The target is an SRPBCC family protein from Pseudomonadota.

Target sequence: MRLHKVTVTREAVIPGAPADVFAFIAAEDVLPKVLTGYLVLPAVVRTSGNTGPWDVPGSARVVHLADGTTAREQVTEFSPPDRFAYKVWDFGNPILKRLASEARGEWTFVAAPGGTRVTWTYTFIAKNGVAAIPLSGIAQVLWRGYMDVCLENSVRLMTPTSTTARALAKL

Starting minibinder sequence: ERERRERRREFAEEFLKMFREAIKIIVEIDKEEGGDDYDEEDDEEFRREQKKAEEAMMEEFLFNNR

Here is the predicted structure of the unmutated complex.
Amino acid sequence: MRLHKVTVTREAVIPGAPADVFAFIAAEDVLPKVLTGYLVLPAVVRTSGNTGPWDVPGSARVVHLADGTTAREQVTEFSPPDRFAYKVWDFGNPILKRLASEARGEWTFVAAPGGTRVTWTYTFIAKNGVAAIPLSGIAQVLWRGYMDVCLENSVRLMTPTSTTARALAKL
Amino acid sequence: ERERRERRREFAEEFLKMFREAIKIIVEIDKEEGGDDYDEEDDEEFRREQKKAEEAMMEEFLFNNR
């Protein structure tokens, strides 16, 4: 009611059983491997300042981006192999800082042909109803692609090396 | 084709006009609420980032990731 939510949802089938795909996505060191940038949206280069284990709800950290900005992140749910959720705030990016008070991420994992169907929902909480307008544009036009790059990287990293598999099959 | 691309550009330009108008309102609200605490240097950085975002969105509208 008082919250002005701007939501983007993306899906992909990532090779692997749900427990393995969950472990990959929720790994403490995953972000620089999969958030490699999209247009003006910067890559994640590292994280720091963990207040606890990343598999414990309440644990927080600082995310460092390639443009020199940061954001804070906290695990809000860790339920392997089904659901992983988090929140992000204190955006260093000048646009997000002005438009959003926080964001919330949710991953769900369901077995599917070819691996695990992941559903990634990213919700910005706009500072007010007017801010939701430009934030919706950014989310649907830019953030959507940023998420797709992440999912594409995740599929690639979880796919067995085709050259090795092909070589073994020919023996 | 050129005509299809021109329609996309017209749509994108109207979208970005609304985007800029909404941003202007947000900046005015921040100035009124911030008073003496309002940082003009943050405005300059914000405008640079706004321009980058607009250019990225325009490119996305025209090419649609193909």
């Amino acid at each position: 009611m008082r919250l002005h939510k701007v939501t983007v949802t993306r899906e992909a089938v990532i090779p692997g059983a749900p427990a393995d795909v969950f472990a990959f996505i929720a790994a403490e060191d995953v972000l620089p491997k999969v958030l490699t940038g999209y247009l003006v949206l910067p890559a994640v280069v590292r994280t720091s300042g963990n207040t606890g284990p990343w598999d414990v709800p309440g644990s927080a950290r600082v995310v460092h981006l390639a443009d020199g900005t940061t954001a804070r992140e906290q695990v809000t749910e860790f339920s392997p192999p089904d659901r992983f959720a988090y929140k992000v705030w204190d955006f260093g990016n000048p646009i997000l800082k002005r438009l959003a008070s926080e964001a919330r991420g949710e991953w769900t994992f369901v077995a599917a042909p070819g691996g695990t169907r992941v559903t990634w929902t990213y919700t910005f909480i706009a500072k007010n109803g007017v801010a939701a307008i430009p934030l919706s544009g950014i989310a649907q036009v830019l953030w959507r692609g940023y998420m797709d790059v992440c999912l594409e990287n995740s599929v690639r990293l979880m796919t067995p090396t085709s050259t090795t598999a092909r070589a073994l099959a020919k023996l | 084709e050129r005509e299809r691309r021109e329609r996309r550009r017209e749509f994108a330009e109207e979208f970005l006009k609304m985007f800029r108008e909404a941003i202007k309102i947000i900046v005015e609200i921040d100035k009124e609420e911030g008073g003496d605490d309002y940082d003009e240097e943050d405005d300059e950085e914000f405008r640079r980032e706004q321009k980058k975002a607009e250019e990225a969105m325009m490119e996305e509208f025209l090419f649609n990731n193909r």

All structures here were modelled, and every statement about binding is a prediction drawn from those models, not a measurement.

## Variant 1: positions 25 and 42

Changing the binder's isoleucine 25 to asparagine and aspartate 42 to glutamate lowered predicted affinity. Ile25, in the first helix, had rested against the target's Val130, which the polar asparagine only grazed. Neither acid at position 42, in the second helix, kept a steady target contact. A hydrogen bond from the binder's Tyr38 to the target's Arg98 also disappeared. Weaker hydrophobic contact is a plausible cause, though the substitutions were not tested separately. The starting sequence remained the working design.

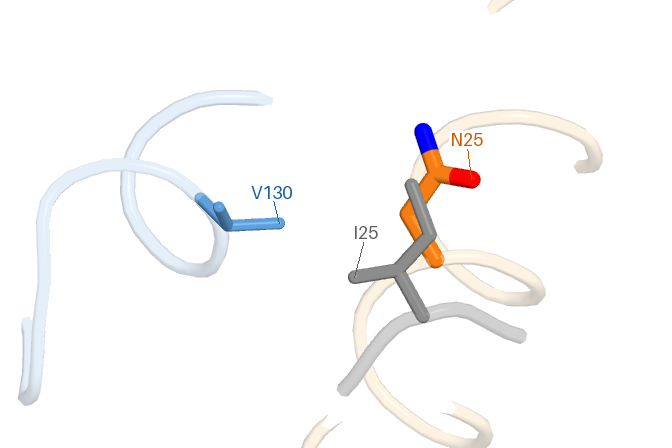
Isoleucine 25 to asparagine beside the target's Val130, with the old side chain in gray, the new one in orange and target residues in blue. The close-ups each come from a single predicted structure, whose polar contacts are dashed; the discussion ignores those that don't recur across predictions.

## Variant 2: positions 45 and 57

Glutamate 45 to tyrosine, together with methionine 57 to tyrosine, was predicted to diminish binding sharply. Both positions lie in the binder's second helix, where Glu45 had touched the target's Pro94 and Met57 its Val141 and Leu142. The variant could not be placed reliably on the target, so its contacts are unknown. A rigid ring may fit poorly where flexible methionine had been, but either tyrosine could have been responsible.

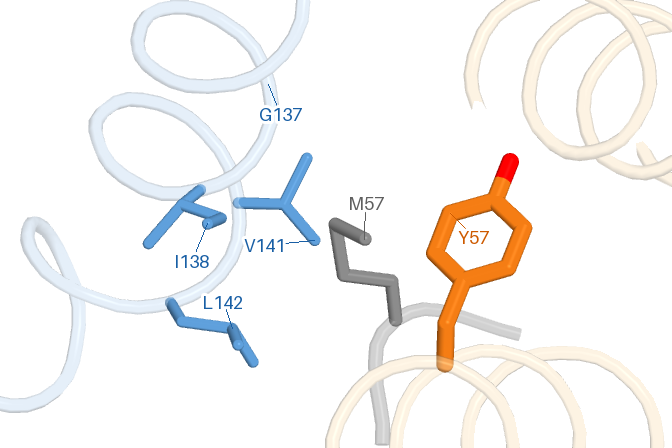
Methionine 57 to tyrosine, laid onto the earlier design's pose, with the target's Gly137, Ile138, Val141 and Leu142.

## Variant 3: position 57

With methionine 57 to isoleucine alone, predicted affinity fell. Isoleucine still met the target's Val141 and Leu142, so the contacts do not explain the loss. Both side chains are hydrophobic, but isoleucine branches close to the backbone and has less reach. The site may favor a long, pliable chain.

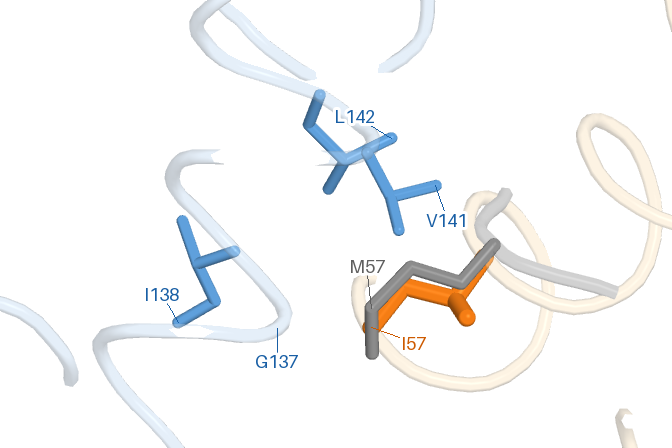
Methionine 57 to isoleucine, with the target's Gly137, Ile138, Val141 and Leu142.

## Variant 4: position 61

Substituting phenylalanine 61 to tyrosine was predicted to diminish binding. Phe61, late in the binder's second helix, had leaned on the target's Val141, whereas tyrosine made no lasting contact. The only chemical difference is a hydroxyl group, which is costly to bury without a hydrogen-bonding partner and may have drawn the ring away from the valine.

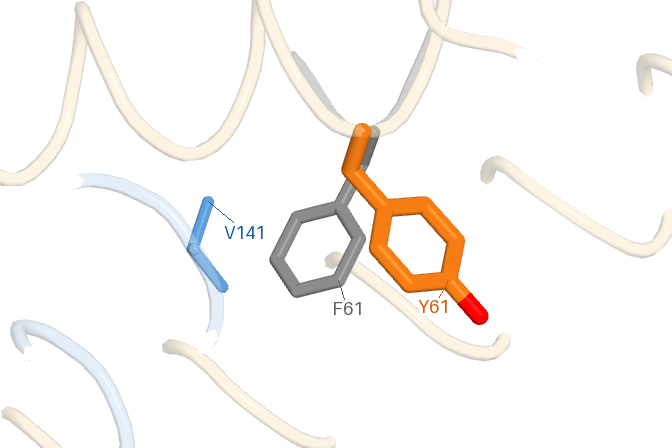
Phenylalanine 61 to tyrosine near the target's Val141.

## Variant 5: positions 22 and 27

Predicted affinity dropped when alanine 22 to glutamate was combined with valine 27 to isoleucine, both in the binder's first helix. Glu22 touched the target's Ile133 and Pro134, as alanine had, and position 27 stayed at the fringe of the target's Arg98. The contacts therefore give no clear explanation. Placing a larger, charged group against a nonpolar patch is a reasonable suspect, although its effect was not isolated.

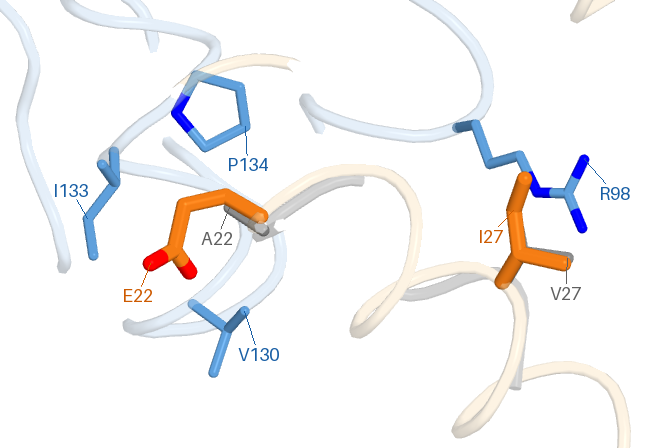
Alanine 22 to glutamate and valine 27 to isoleucine, with the target's Arg98, Val130, Ile133 and Pro134.

## Variant 6: positions 22 and 23

Alanine 22 to glycine, paired with isoleucine 23 to leucine, was predicted to boost binding. Glycine gave up alanine's contact with the target's Ile133 and only brushed its Val130 and Pro134. Leu23 kept isoleucine's contact with Pro134 and also reached the target's Leu99.

Other binder residues adjusted too. Ile26 traded the target's Pro134 for Leu99, Phe15 gained the target's Val141, and Lys52 gained its Val40. Removing a methyl group while moving the neighboring side chain's branch outward may have let the first helix settle more snugly, but neither substitution can be credited alone. Both were carried forward in the new working design.

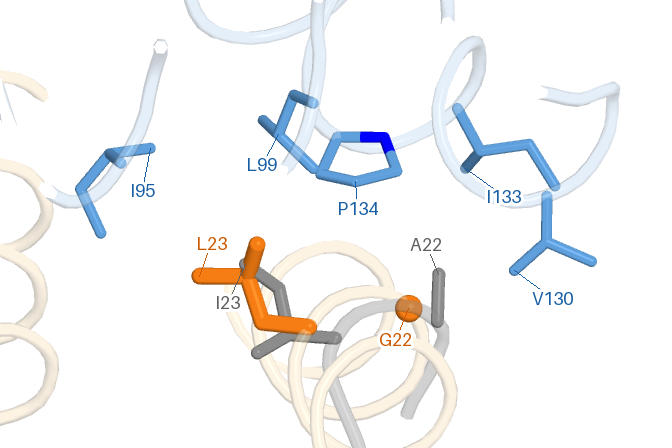
Isoleucine 23 to leucine and alanine 22 to glycine, with the target's Ile95, Leu99, Val130, Ile133 and Pro134.

## Variant 7: position 56

Alanine 56 to tyrosine brought a large fall in predicted affinity. In the binder's second helix, Ala56 had nestled against the target's Leu39, Val40 and Leu142. Tyrosine kept the first two but lost Leu142, and a new backbone hydrogen bond between the binder's Asp42 and the target's Arg98 did not compensate. An alanine with such close neighbors often marks a tight space, and the ring was probably too large for it.

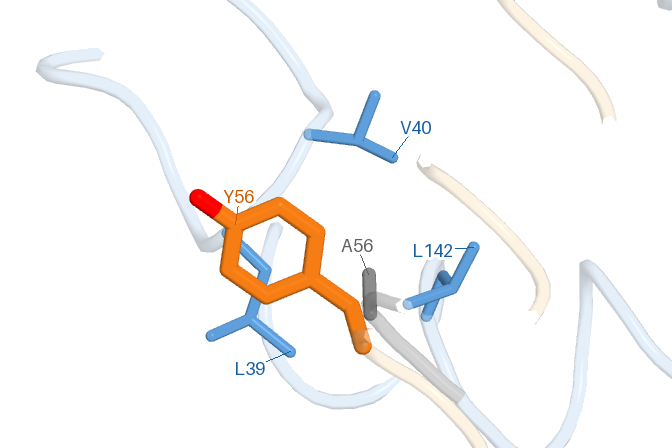
Alanine 56 to tyrosine, with the target's Leu39, Val40 and Leu142.

## Variant 8: positions 19 and 26

Predicted affinity fell steeply with phenylalanine 19 to glycine and isoleucine 26 to leucine. In the binder's first helix, Phe19 had covered the target's Pro134 and Ile138, while Ile26 had met its Leu99, Val130 and Ala131. Modelling gave no trustworthy arrangement for the new complex. Glycine removes a whole aromatic side chain and tends to loosen a helix, making it the likelier cause, though the leucine may have contributed.

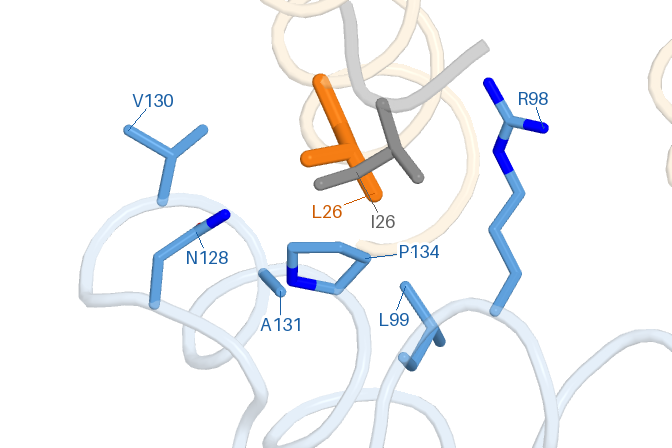
Isoleucine 26 to leucine, with the target's Arg98, Leu99, Asn128, Val130, Ala131 and Pro134.

## Variant 9: positions 29 and 45

Isoleucine 29 to glutamine plus glutamate 45 to alanine left predicted affinity about the same. Ile29, in the binder's first helix, had no steady target partner, while glutamine formed a hydrogen bond to the target's Asn128. Ala45 still touched the target's Pro94, suggesting that this contact needed neither glutamate's length nor its charge. The working design was kept.

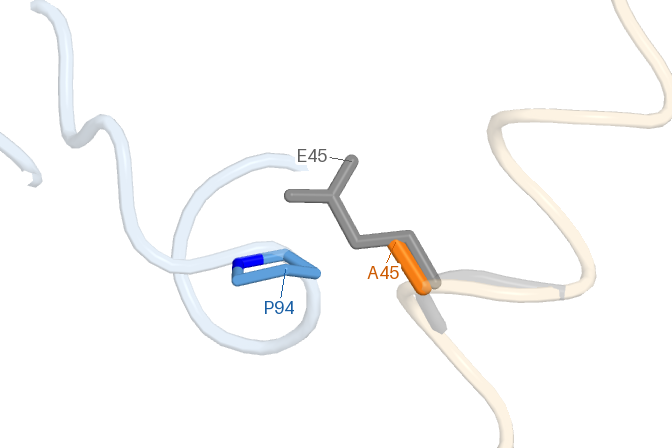
Glutamate 45 to alanine beside the target's Pro94.

## Variant 10: positions 46 and 65

The pairing of phenylalanine 46 to tryptophan and asparagine 65 to isoleucine was predicted to diminish binding greatly. Trp46, in the binder's second helix, met the same target residues as phenylalanine: Pro94, Ile95 and Arg98. In the binder's tail, Asn65 had skimmed the target's Tyr38 and Leu39, but isoleucine held no contact. The adjacent Arg66 lost both its contact with the target's Tyr38 and its salt bridge to the target's Glu152. Crowding by the larger ring, a displaced tail, or both could account for the result.

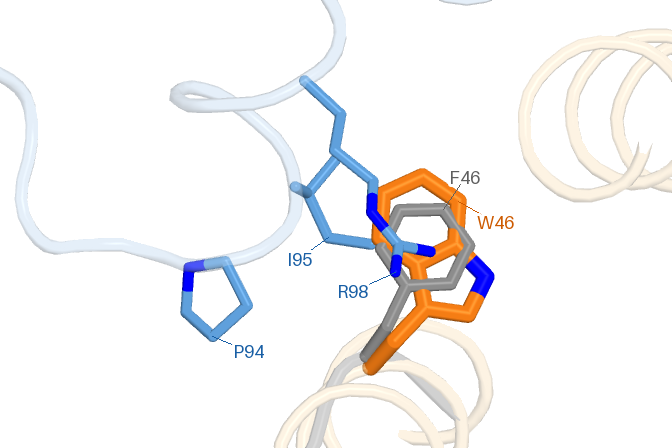
Phenylalanine 46 to tryptophan, with the target's Pro94, Ile95 and Arg98.

## Variant 11: position 29

On its own, isoleucine 29 to glutamine made no appreciable difference to predicted affinity and was not retained. The hydrogen bond to the target's Asn128 appeared again. Such a bond at an interface's edge often gains little, because both partners could otherwise bond to water. Read alongside variant 9, this suggests that alanine at binder position 45 was also roughly neutral.

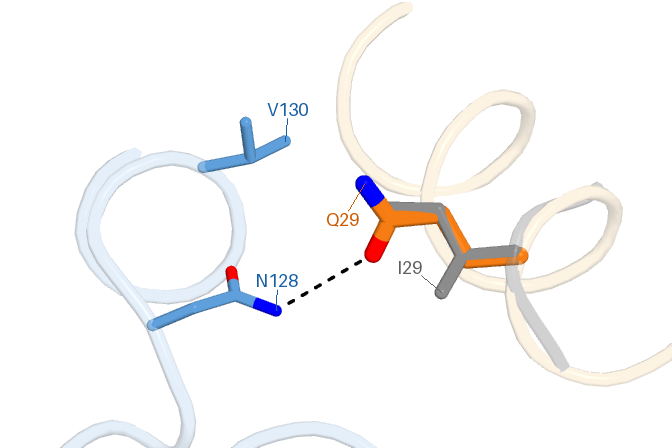
Isoleucine 29 to glutamine, with the target's Asn128 and Val130.

## Variant 12: position 38

Predicted affinity held steady after tyrosine 38 to phenylalanine, in the loop between the binder's helices. Removing the hydroxyl ended the hydrogen bond to the target's Arg98, but the ring now lay against the target's Lys97 and Arg98. Both have long hydrocarbon stems, so nonpolar contact may have made up for the bond. The working design kept its tyrosine.

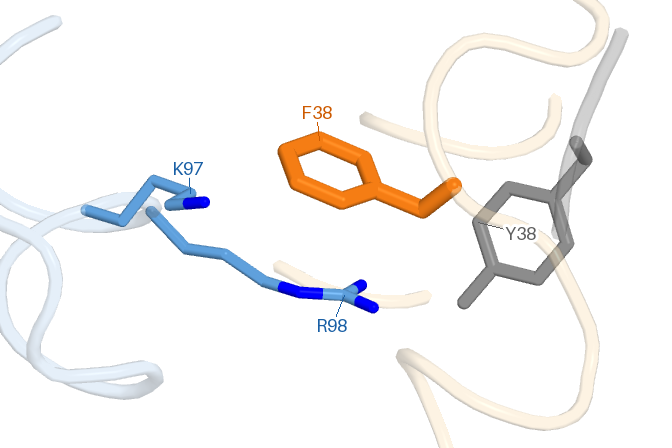
Tyrosine 38 to phenylalanine, with the target's Lys97 and Arg98.

## Variant 13: position 53

With alanine 53 to isoleucine, predicted affinity rose. Ala53, in the binder's second helix, had only just reached the target's Val40 and Leu142, whereas isoleucine made firm contact with its Ile95 and Ile138. The larger side chain probably filled a hydrophobic space that alanine had left open. Ala56, by contrast, had already been in close contact when it was enlarged.

Elsewhere, the binder's Asp30, Glu49 and Met57 gained contact with the target's Arg98, Asn93 and Gly137, respectively, while the binder's Phe46 lost Pro94. Ile53 joined Gly22 and Leu23 in the working design.

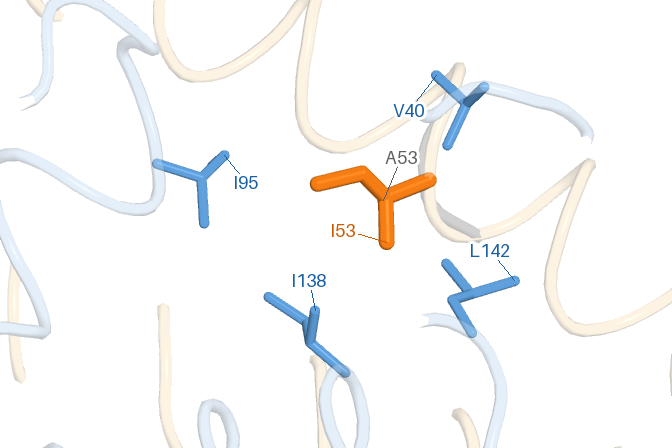
Alanine 53 to isoleucine, with the target's Val40, Ile95, Ile138 and Leu142.

## Variant 14: positions 38 and 50

Combining tyrosine 38 to phenylalanine with glutamine 50 to glycine left predicted affinity essentially unchanged. The binder's Phe38 again exchanged a hydrogen bond for nonpolar contact with the target's Lys97 and Arg98. Position 50, in the second helix, was marginal to the target's Ile95 with either residue.

The binder's Leu23 and Ile29 picked up the target's Ile95 and Val130, while its Met18, Ala56 and Met57 lost the target's Ile133, Leu39 and Gly137, respectively. These shifts may have balanced out, and neither substitution was kept.

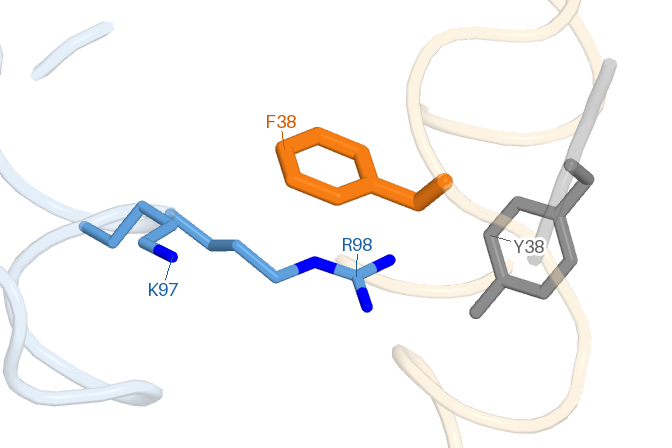
Tyrosine 38 to phenylalanine beside the target's Lys97 and Arg98.

## Variant 15: positions 30 and 66

Aspartate 30 to serine, made with arginine 66 to leucine, was predicted to diminish binding. Asp30, in the binder's first helix, had formed a salt bridge with the target's Arg98, which the short, uncharged serine hardly reached. At the binder's tail, Arg66 had been close to the like charge of the target's Arg144, and leucine made no steady contact. Relieving that repulsion might be expected to help, so the lost salt bridge is the more plausible, though unproven, cause.

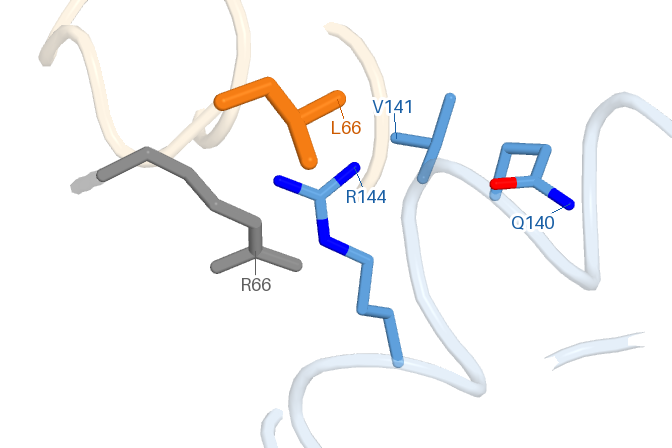
Arginine 66 to leucine, with the old binder laid onto the new pose, near the target's Gln140, Val141 and Arg144.

## Variant 16: positions 26 and 38

Predicted affinity scarcely moved with isoleucine 26 to valine and tyrosine 38 to phenylalanine. Val26 preserved the contacts with the target's Leu99, Val130 and Ala131 and added Arg98, while the binder's Phe38 behaved as before. The binder's Ile29 gained the target's Val130, but Met18 lost the target's Ile133 and Asp30 no longer lay snugly against Arg98. Valine shares isoleucine's branching next to the backbone, which may explain why it was tolerated. The working design stood.

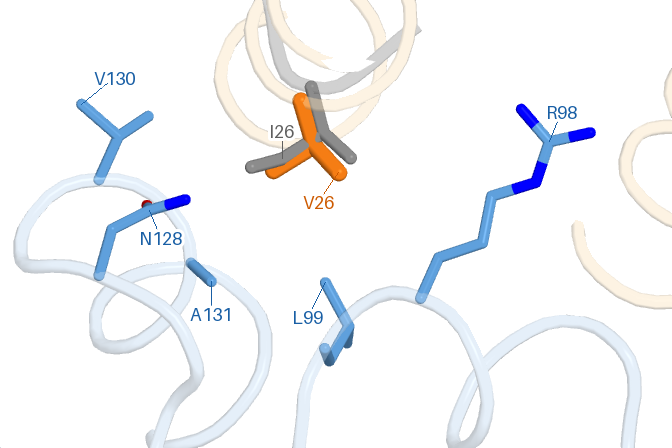
Isoleucine 26 to valine, with the target's Arg98, Leu99, Asn128, Val130 and Ala131.

## Variant 17: positions 49 and 57

Glutamate 49 to alanine with methionine 57 to tryptophan caused a large drop in predicted affinity. In the binder's second helix, Ala49 kept the target's Pro94 and Ile95 and escaped the like charge of its Asp67, but lost glutamate's contact and hydrogen bond with its Asn93.

Trp57 retained the target's Gly137 and Val141 but lost Ile138 and Leu142. The binder's Phe15 also parted from Gly137 and Val141, and its Met18 from Ile133. The bulky ring may have propped the first helix away from the target. That would fit methionine's advantage in every comparison at position 57, although the lost hydrogen bond could also have mattered.

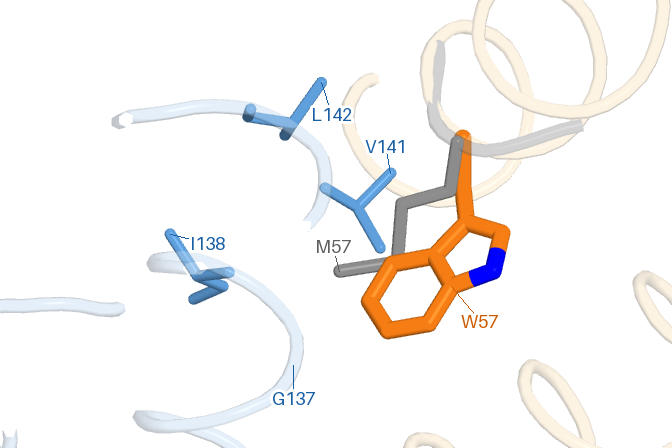
Methionine 57 to tryptophan, with the target's Gly137, Ile138, Val141 and Leu142.

## What the predictions favor

The best design overall was variant 13, carrying alanine 22 to glycine, isoleucine 23 to leucine and alanine 53 to isoleucine. Its predicted affinity was far above that of the starting design, and its interface was modelled with confidence.

Final sequence: ERERRERRREFAEEFLKMFREGLKIIVEIDKEEGGDDYDEEDDEEFRREQKKIEEAMMEEFLFNNR

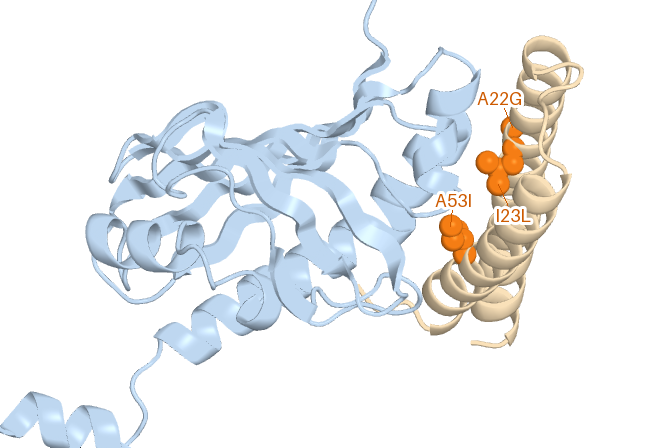
The whole final complex, with the target in pale blue, the binder in pale orange and the side chains that differ from the start as orange spheres.

The predictions favor closely fitted hydrophobic side chains along the target's helical surface from Val130 to Leu142 and over its Ile95 and Leu99. In the binder's first helix, Phe15, Phe19, Ile25 and isoleucine or valine at 26 supplied this contact, along with the pair Gly22 and Leu23. In the second helix, the models favor Phe46 by the target's Ile95, Ile53 bridging Ile95 and Ile138, a small Ala56 against Leu39, Val40 and Leu142, a flexible Met57, and Phe61 on Val141.

Among polar contacts, the predictions favor keeping acidic partners for the target's Arg98, supplied by the binder's Asp30 and Asp43, although the latter was never varied. Hydrogen bonds from binder positions 29 and 38 appeared optional, and positions 45 and 50 seemed tolerant of smaller residues.

The clearest things to avoid, from single substitutions, are a bulky ring at binder position 56, isoleucine at 57 and an added hydroxyl at 61. Paired substitutions also argue, less certainly, against aromatic rings at 57, tryptophan at 46, glycine at 19, a charge at 22, a polar residue at 25 and removal of the acid at 30.